The target is a predicted bacterial N-acyltransferase of the GNAT family.

Target sequence: MRPRAEPAGPADRAALTAVRTRVFVEEQGVAAEHEQDATDAVAVHAVSRDAEGRVVATGRLFERNGRGVIGRMAVDAAARGTGHGAAVLAELHRQARRLGLAEVELHAQVTARGFYERAGYATVGEEFEEAGIRHVPMRRSLDDGDGDGDGDGDDDDDDGGTASPAAPV

Starting binder sequence: MDIYRGDNFTVYADPLKDDDGNEYYLVIIQFKDGTYYYYKDYPDNNSGKMKKLTDDEIKEAKEKGYIQ

Co-folded model of the target and the binder:
């Protein structure tokens, strides 16, 4: 059974904070005070749950310059490779379409590039380093006539554990 | 109070009301090294930036039962 993600409800913010802290702070070494930023206040958030109903994956979406910006994609290590990242991404695409956005972008960690390529994203610039981690800018059109979200990529070898959007300039 | 854990931290969440009567969750992250961070999570997606708790604020949070 493939997971389905949903918009984060009010009670989900602490749970998704815990997922992001396990992934970004504990695994990747991001400074705790930078994990939550001002963009979290304006973003919409999605969560995916395990069979016991616990939040194990999350991501966020906000608008900048007429495009959707996806970031903070995180999947708990034990839940990786089971479709949660794809489910969160599909939900964020649905939210982006609901907002009338025709295009989404993100800065993928290079280790997750294959996951985003399978989700229809294309590289749109050179790799760069941020906080000791290599990233690549990627984009996808949402204006394909068929909807986003097959989310059917069954060979997720890495759910994209993290994606870090550019900070607003 | 909801509690979520990692290897080196605990997250606490408590539903509260502010002085104007608006509902929010107070979310506190306690790290094993003795640092604490918090933010207020409002349903209108009007959450604040994460801030570090001072020693006095940690004491108050313990007294009010927001953390253990």

Every structure here is a computed model of the two proteins together, and every outcome is a prediction drawn from those models, not a measurement.

We begin with the binder edit I29T, and the mutant ranks far lower than the starting design. I29 sits on the binder's third strand and rests against the target's T17. Threonine keeps the branched shape but is smaller and polar, and with it the binder has no reliable placement on the target. The likely lesson is that this spot needs more hydrocarbon than threonine offers. The start remains our working design.

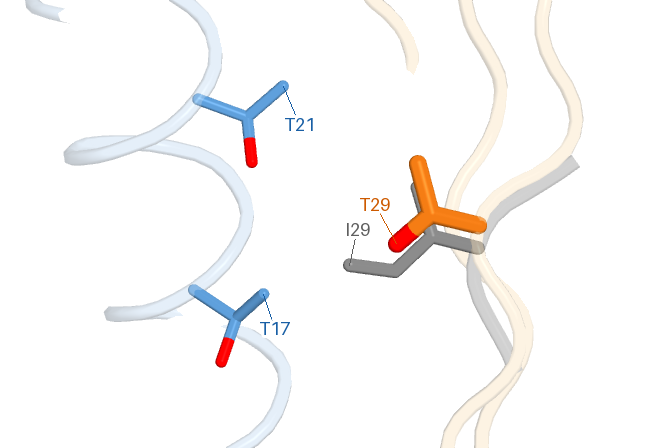
The binder edit I29T near target residues T17 and T21, with the old side chain in gray, the new one in orange and the target's residues in blue. These views use one predicted model apiece and draw its polar contacts as dashes; a bond that most other predictions lack is treated as absent in the text.

Next comes N45K, which ranks lower. N45 lies in a binder loop and only grazes the target's A41, V42 and A43. With a longer, positively charged lysine there, the modelled complex becomes uncertain. Such faint contacts don't explain the loss, and we keep the asparagine.

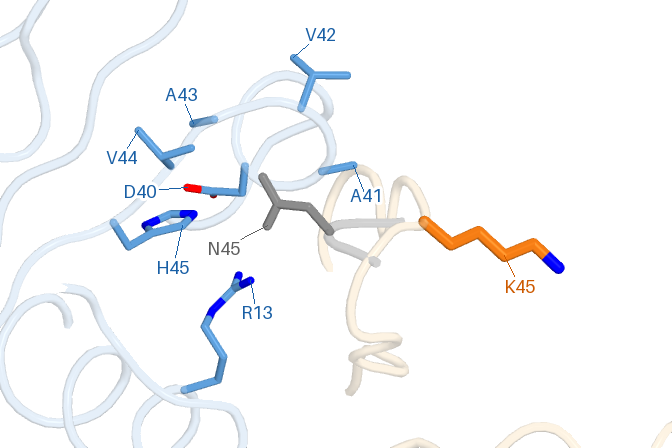
N45K, overlaid on the earlier design's pose, with target R13 and the stretch from D40 to H45.

With Y4L, the modelled interface deteriorates sharply. Y4, on the binder's first strand, covers A14, A15 and A18 of a target helix, while the leucine mutant finds no convincing way to dock. Alanines make a low, open surface, and a broad aromatic ring probably covers it in a way that a shorter, branched side chain cannot.

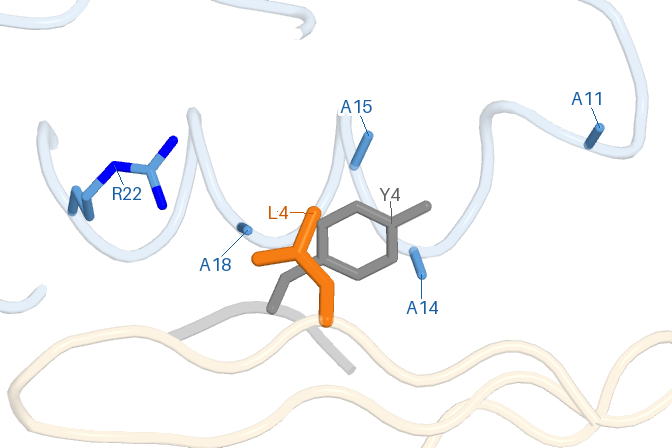
Y4L beside target residues A11, A14, A15, A18 and R22.

One position along, R5Q is predicted to weaken binding greatly. The binder's R5 makes a backbone hydrogen bond to the target's R22. Glutamine could in principle do the same, yet no dependable complex emerges, so that bond alone doesn't tell us why arginine is preferred.

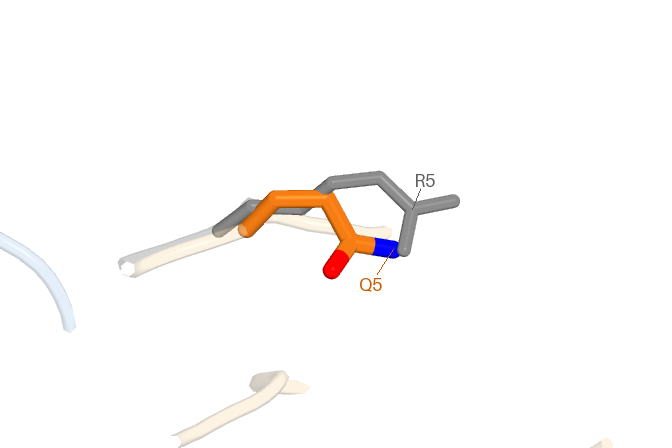
R5Q on the binder, with no target residue near enough to be drawn.

The mutant D7H ranks far below the working design. D7, in a binder loop, forms a backbone hydrogen bond to the target's E26, and the two negative charges lie close together. You might expect that removing one would help, but with histidine the binder's position is poorly defined. Aspartate often supports tight turns, and perhaps that matters more here than the repulsion.

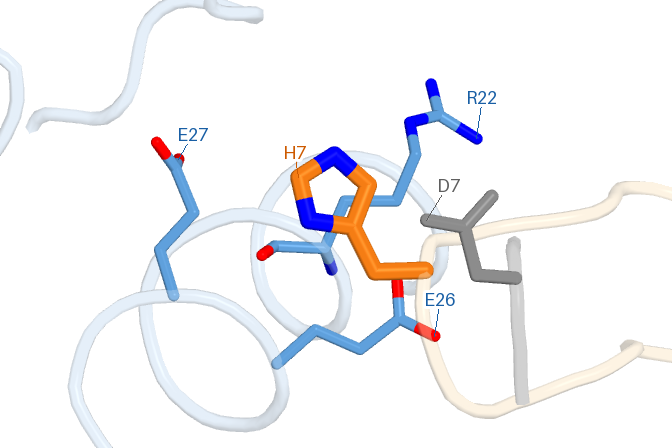
D7H, superimposed on the earlier design's pose, near target R22, E26 and E27.

Now take G6D, in the same loop: the modelled interface gets much worse. The binder's G6 makes only glancing contact with the target's R22 and E26, and the aspartate mutant has no settled arrangement against them. Glycine allows backbone shapes that other residues find costly, and this loop may depend on one.

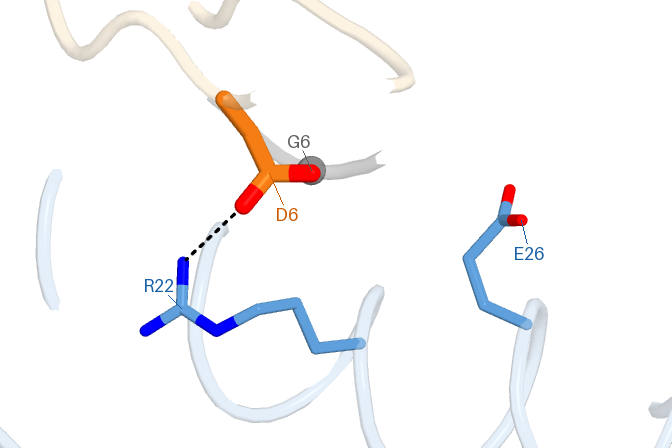
G6D alongside target residues R22 and E26.

The pair G6A/A13S ranks far lower. Binder G6 skims the target's R22 and E26, and binder A13, on the second strand, just reaches the target's A14. With both replaced, the docking is unreliable. That fits a need for glycine at position 6, although the serine could also be responsible.

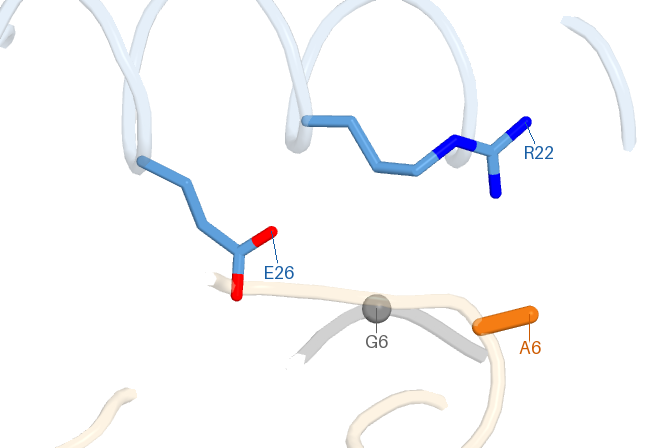
G6A from the paired mutant, laid over the earlier design's pose, with target R22 and E26.

We turn to I29L, which is predicted to strengthen binding. Leucine lies against the target's T17, just as isoleucine does. The two are equal in size and both nonpolar, but leucine branches farther from the backbone, which may let it sit more comfortably against the helix. The unchanged contact can't confirm that. I29L goes into the working design.

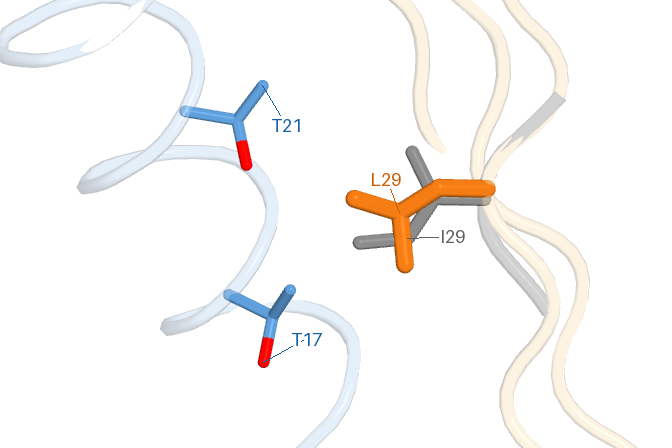
I29L next to target residues T17 and T21.

On that background, Y4I/F9K brings a large drop in rank. The binder's Y4 covers the target's alanine patch, and its F9, on the second strand, nestles among target A18, T21, R22 and E26. Without these rings, no credible complex forms in the model, even though lysine could in principle pair with E26. Lost aromatic packing is a plausible cause, but we can't divide the blame between the edits.

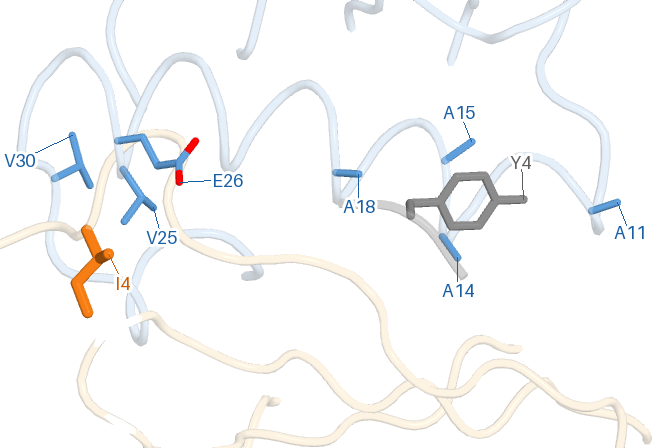
Y4I from the paired mutant, overlaid on the earlier design's pose, with target residues including A11, A14, A15 and A18.

With V27I/Y39F, the modelled interface improves. On the binder's third strand, V27 touches the target's A14, and the larger isoleucine reaches R13 as well. On the fourth strand, Y39 hydrogen-bonds to target T17 and leans on Q36; phenylalanine gives up that bond and lies against R13 and Q36. Binder V11 also regains a contact with target A14 that it has in the starting design.

Both new side chains may be exploiting the hydrocarbon stem of the target's R13, though neither edit can take the credit alone. Both join I29L in the working design.

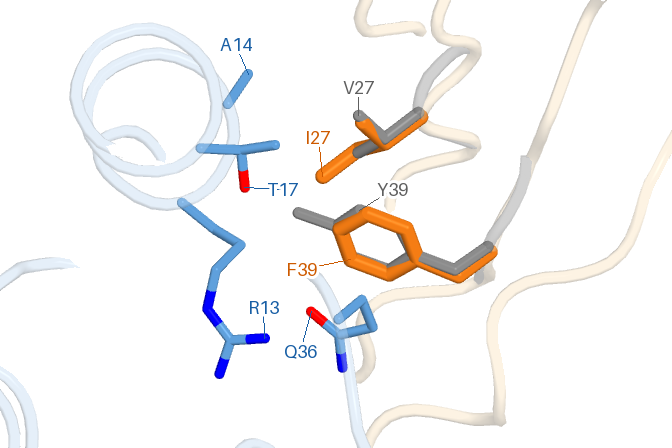
V27I and Y39F among target residues R13, A14, T17 and Q36.

Our next mutant, R5L/L29F, is predicted to bind much more weakly. In the working design, R5 has its backbone bond to target R22 and L29 meets target T17; the mutant can't be placed with any assurance. Phenylalanine may be too bulky for position 29, but R5Q shows that replacing the arginine can be costly by itself, so the cause stays open.

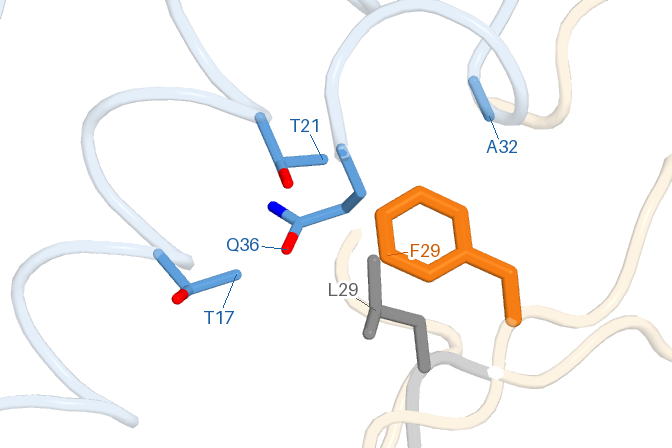
L29F from the paired mutant, with target T17, T21, A32 and Q36.

Consider Y4D, which ranks far lower. The aspartate keeps contact with target A18 and forms a salt bridge with R22, but it no longer covers A14 and A15. Elsewhere, binder N8 gains a hydrogen bond to target E26 and binder L29 reaches target T21, while binder I27 loses target R13. The new interactions apparently don't repay the loss of a ring across the alanines.

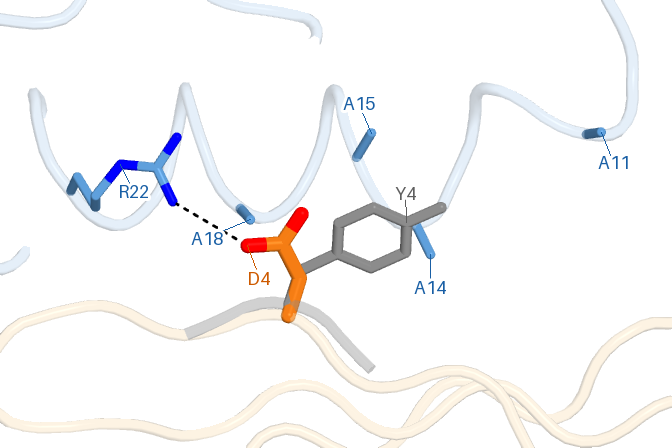
Y4D with target residues A11, A14, A15, A18 and R22.

Then we have G48T, and it ranks higher. G48, in a binder loop, brushes the target's Q36, whereas threonine makes no consistent contact with the target at all. What appears instead is packing between binder N45 and target V44. Threonine is less flexible than glycine, so it may help indirectly by shaping the loop. We carry G48T forward.

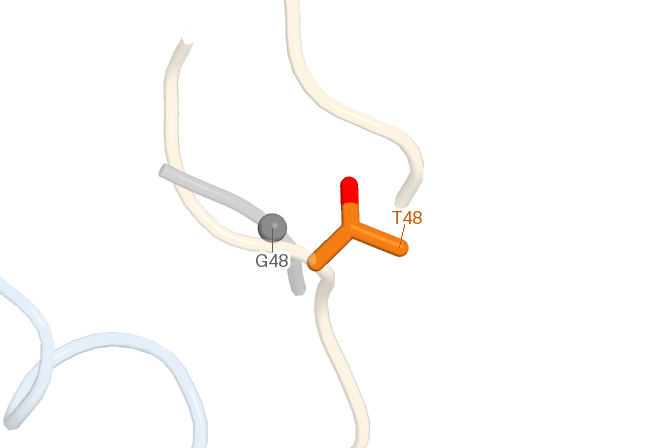
G48T on the binder, with no target residue close enough to appear.

Under N8E/S47Y, the modelled interface deteriorates badly. These edits fall in separate binder loops: N8 makes a backbone hydrogen bond to target E26, and S47 hydrogen-bonds to target R13. The mutant has no trustworthy docked position. Glutamate would add negative charge near E26, and tyrosine may be too large to take over serine's bond; either or both could be the trouble.

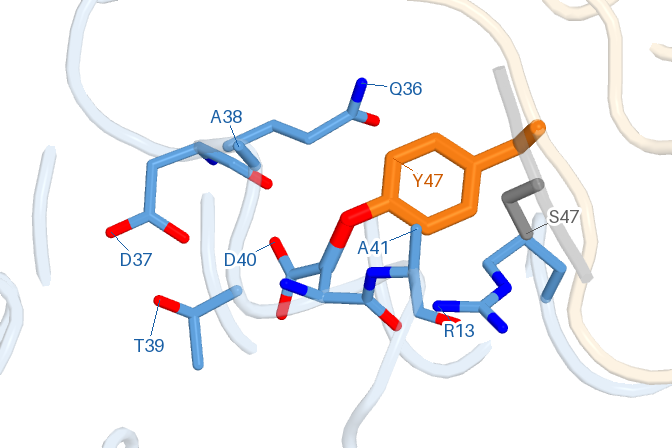
S47Y from the paired mutant, with target R13 and the stretch from Q36 to A41.

Y4D returns, now on the working design that carries T48, and is predicted to weaken binding substantially. Once more, aspartate trades the tyrosine's coverage of target A14 and A15 for a salt bridge to R22, while keeping A18. Binder L29 again picks up target T21. Seeing this on both backgrounds supports the idea that covering the alanines is worth more than the charge pair.

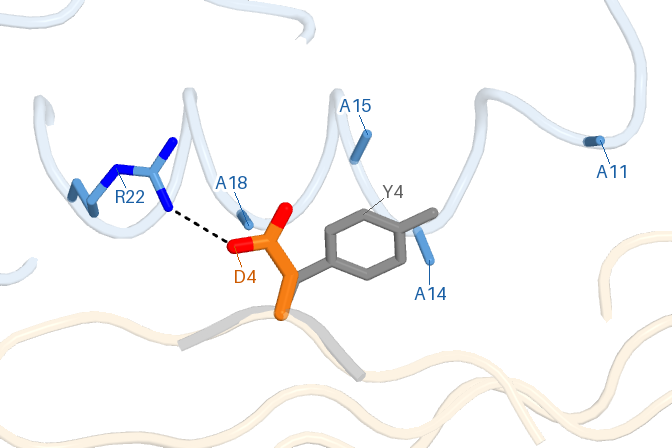
Y4D shown against the target's A11, A14, A15, A18 and R22.

The edit F9T sends the design far down the ranking. Binder F9 spans target A18, T21, R22 and E26, and with threonine the model offers no clear binding arrangement. Here position 9 changes alone, so we can see that it matters. A small polar side chain presumably can't fill the space along those helical turns.

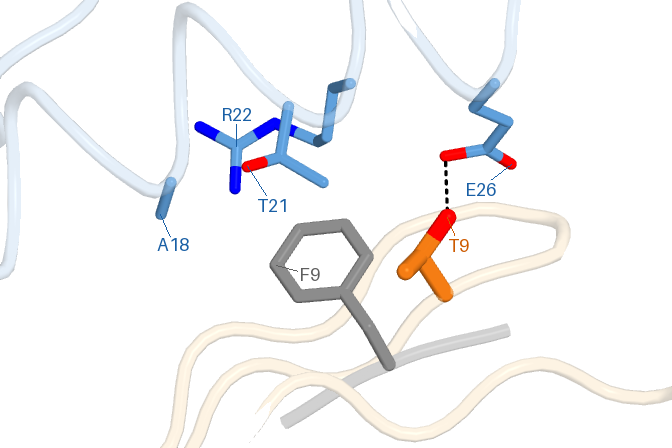
F9T facing target residues A18, T21, R22 and E26.

For R5P, predicted binding is much weaker. The backbone hydrogen bond to target R22 is there both before and after, which proline can manage through its carbonyl. The binder's T48 even gains a backbone hydrogen bond to target Q36. These contacts don't account for the result. Since glutamine also fares poorly, arginine may contribute something else, perhaps through its charge or by supporting the binder's own fold.

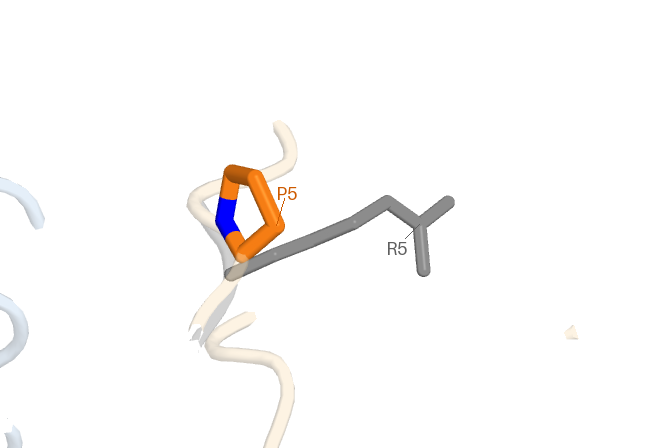
R5P on the binder, with no target residue within drawing range.

With F9Y, the mutant ranks far lower. Tyrosine adds only a hydroxyl to the ring that sits among target A18, T21, R22 and E26, yet the complex is no longer well defined. The site may lack room for that group, or a partner for it. Together with F9T, this suggests a need for a side chain that is both large and nonpolar.

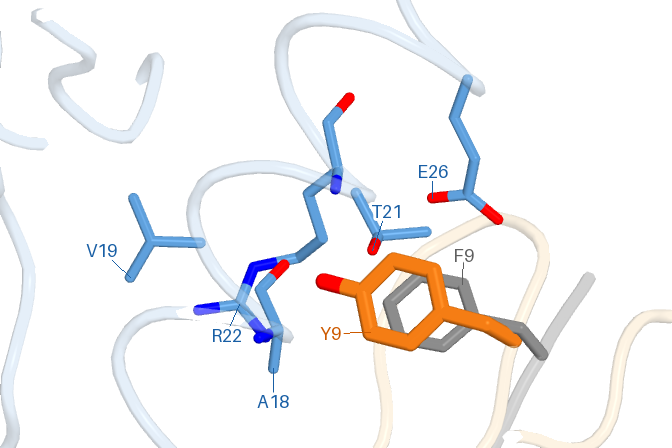
F9Y, placed on the earlier design's pose, with target A18, V19, T21, R22 and E26.

The best design overall is therefore V27I/I29L/Y39F/G48T. It ranks far higher than the start, and its interface is predicted with confidence.

Final binder sequence: MDIYRGDNFTVYADPLKDDDGNEYYLIILQFKDGTYYYFKDYPDNNSTKMKKLTDDEIKEAKEKGYIQ

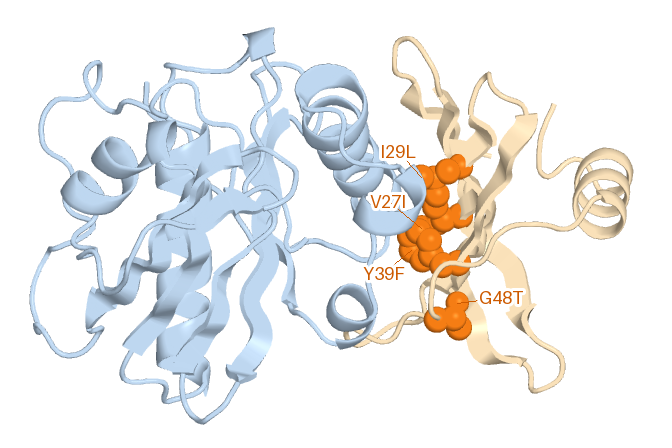
The whole final complex, with the target in pale blue, the binder in pale orange and the side chains that differ from the start as orange spheres.

So what does this target want from a binder? The predictions favor a largely nonpolar sheet laid along the target's helical surface from R13 to E26. They favor tyrosine at binder position 4, covering target A14, A15 and A18, and phenylalanine at position 9, among target A18, T21, R22 and E26. Leucine is the best residue tried at position 29, against target T17, and isoleucine at 27 with phenylalanine at 39 is favored as a pair around target R13. Binder V11, Y25, F31, Y37 and M50 extend the packing, though no edit tests them.

Polar contacts flank that surface. At one end, binder R5, D7 and N8 make backbone hydrogen bonds to target R22 and E26, and the predictions favor leaving this stretch intact, G6 included. At the other, target R13 takes a salt bridge from binder D41 and a hydrogen bond from binder S47. Nearby, binder N45 meets target V44, and threonine at position 48 seems to help without a lasting contact of its own.

The models argue against giving up the rings at binder positions 4 and 9, putting a hydroxyl at 9 or 29, replacing R5, or placing lysine at 45. They also caution against trading broad packing for an inviting salt bridge. On the contact face, what they favor is modest reshaping of the side chains already there, with their hydrophobic character kept.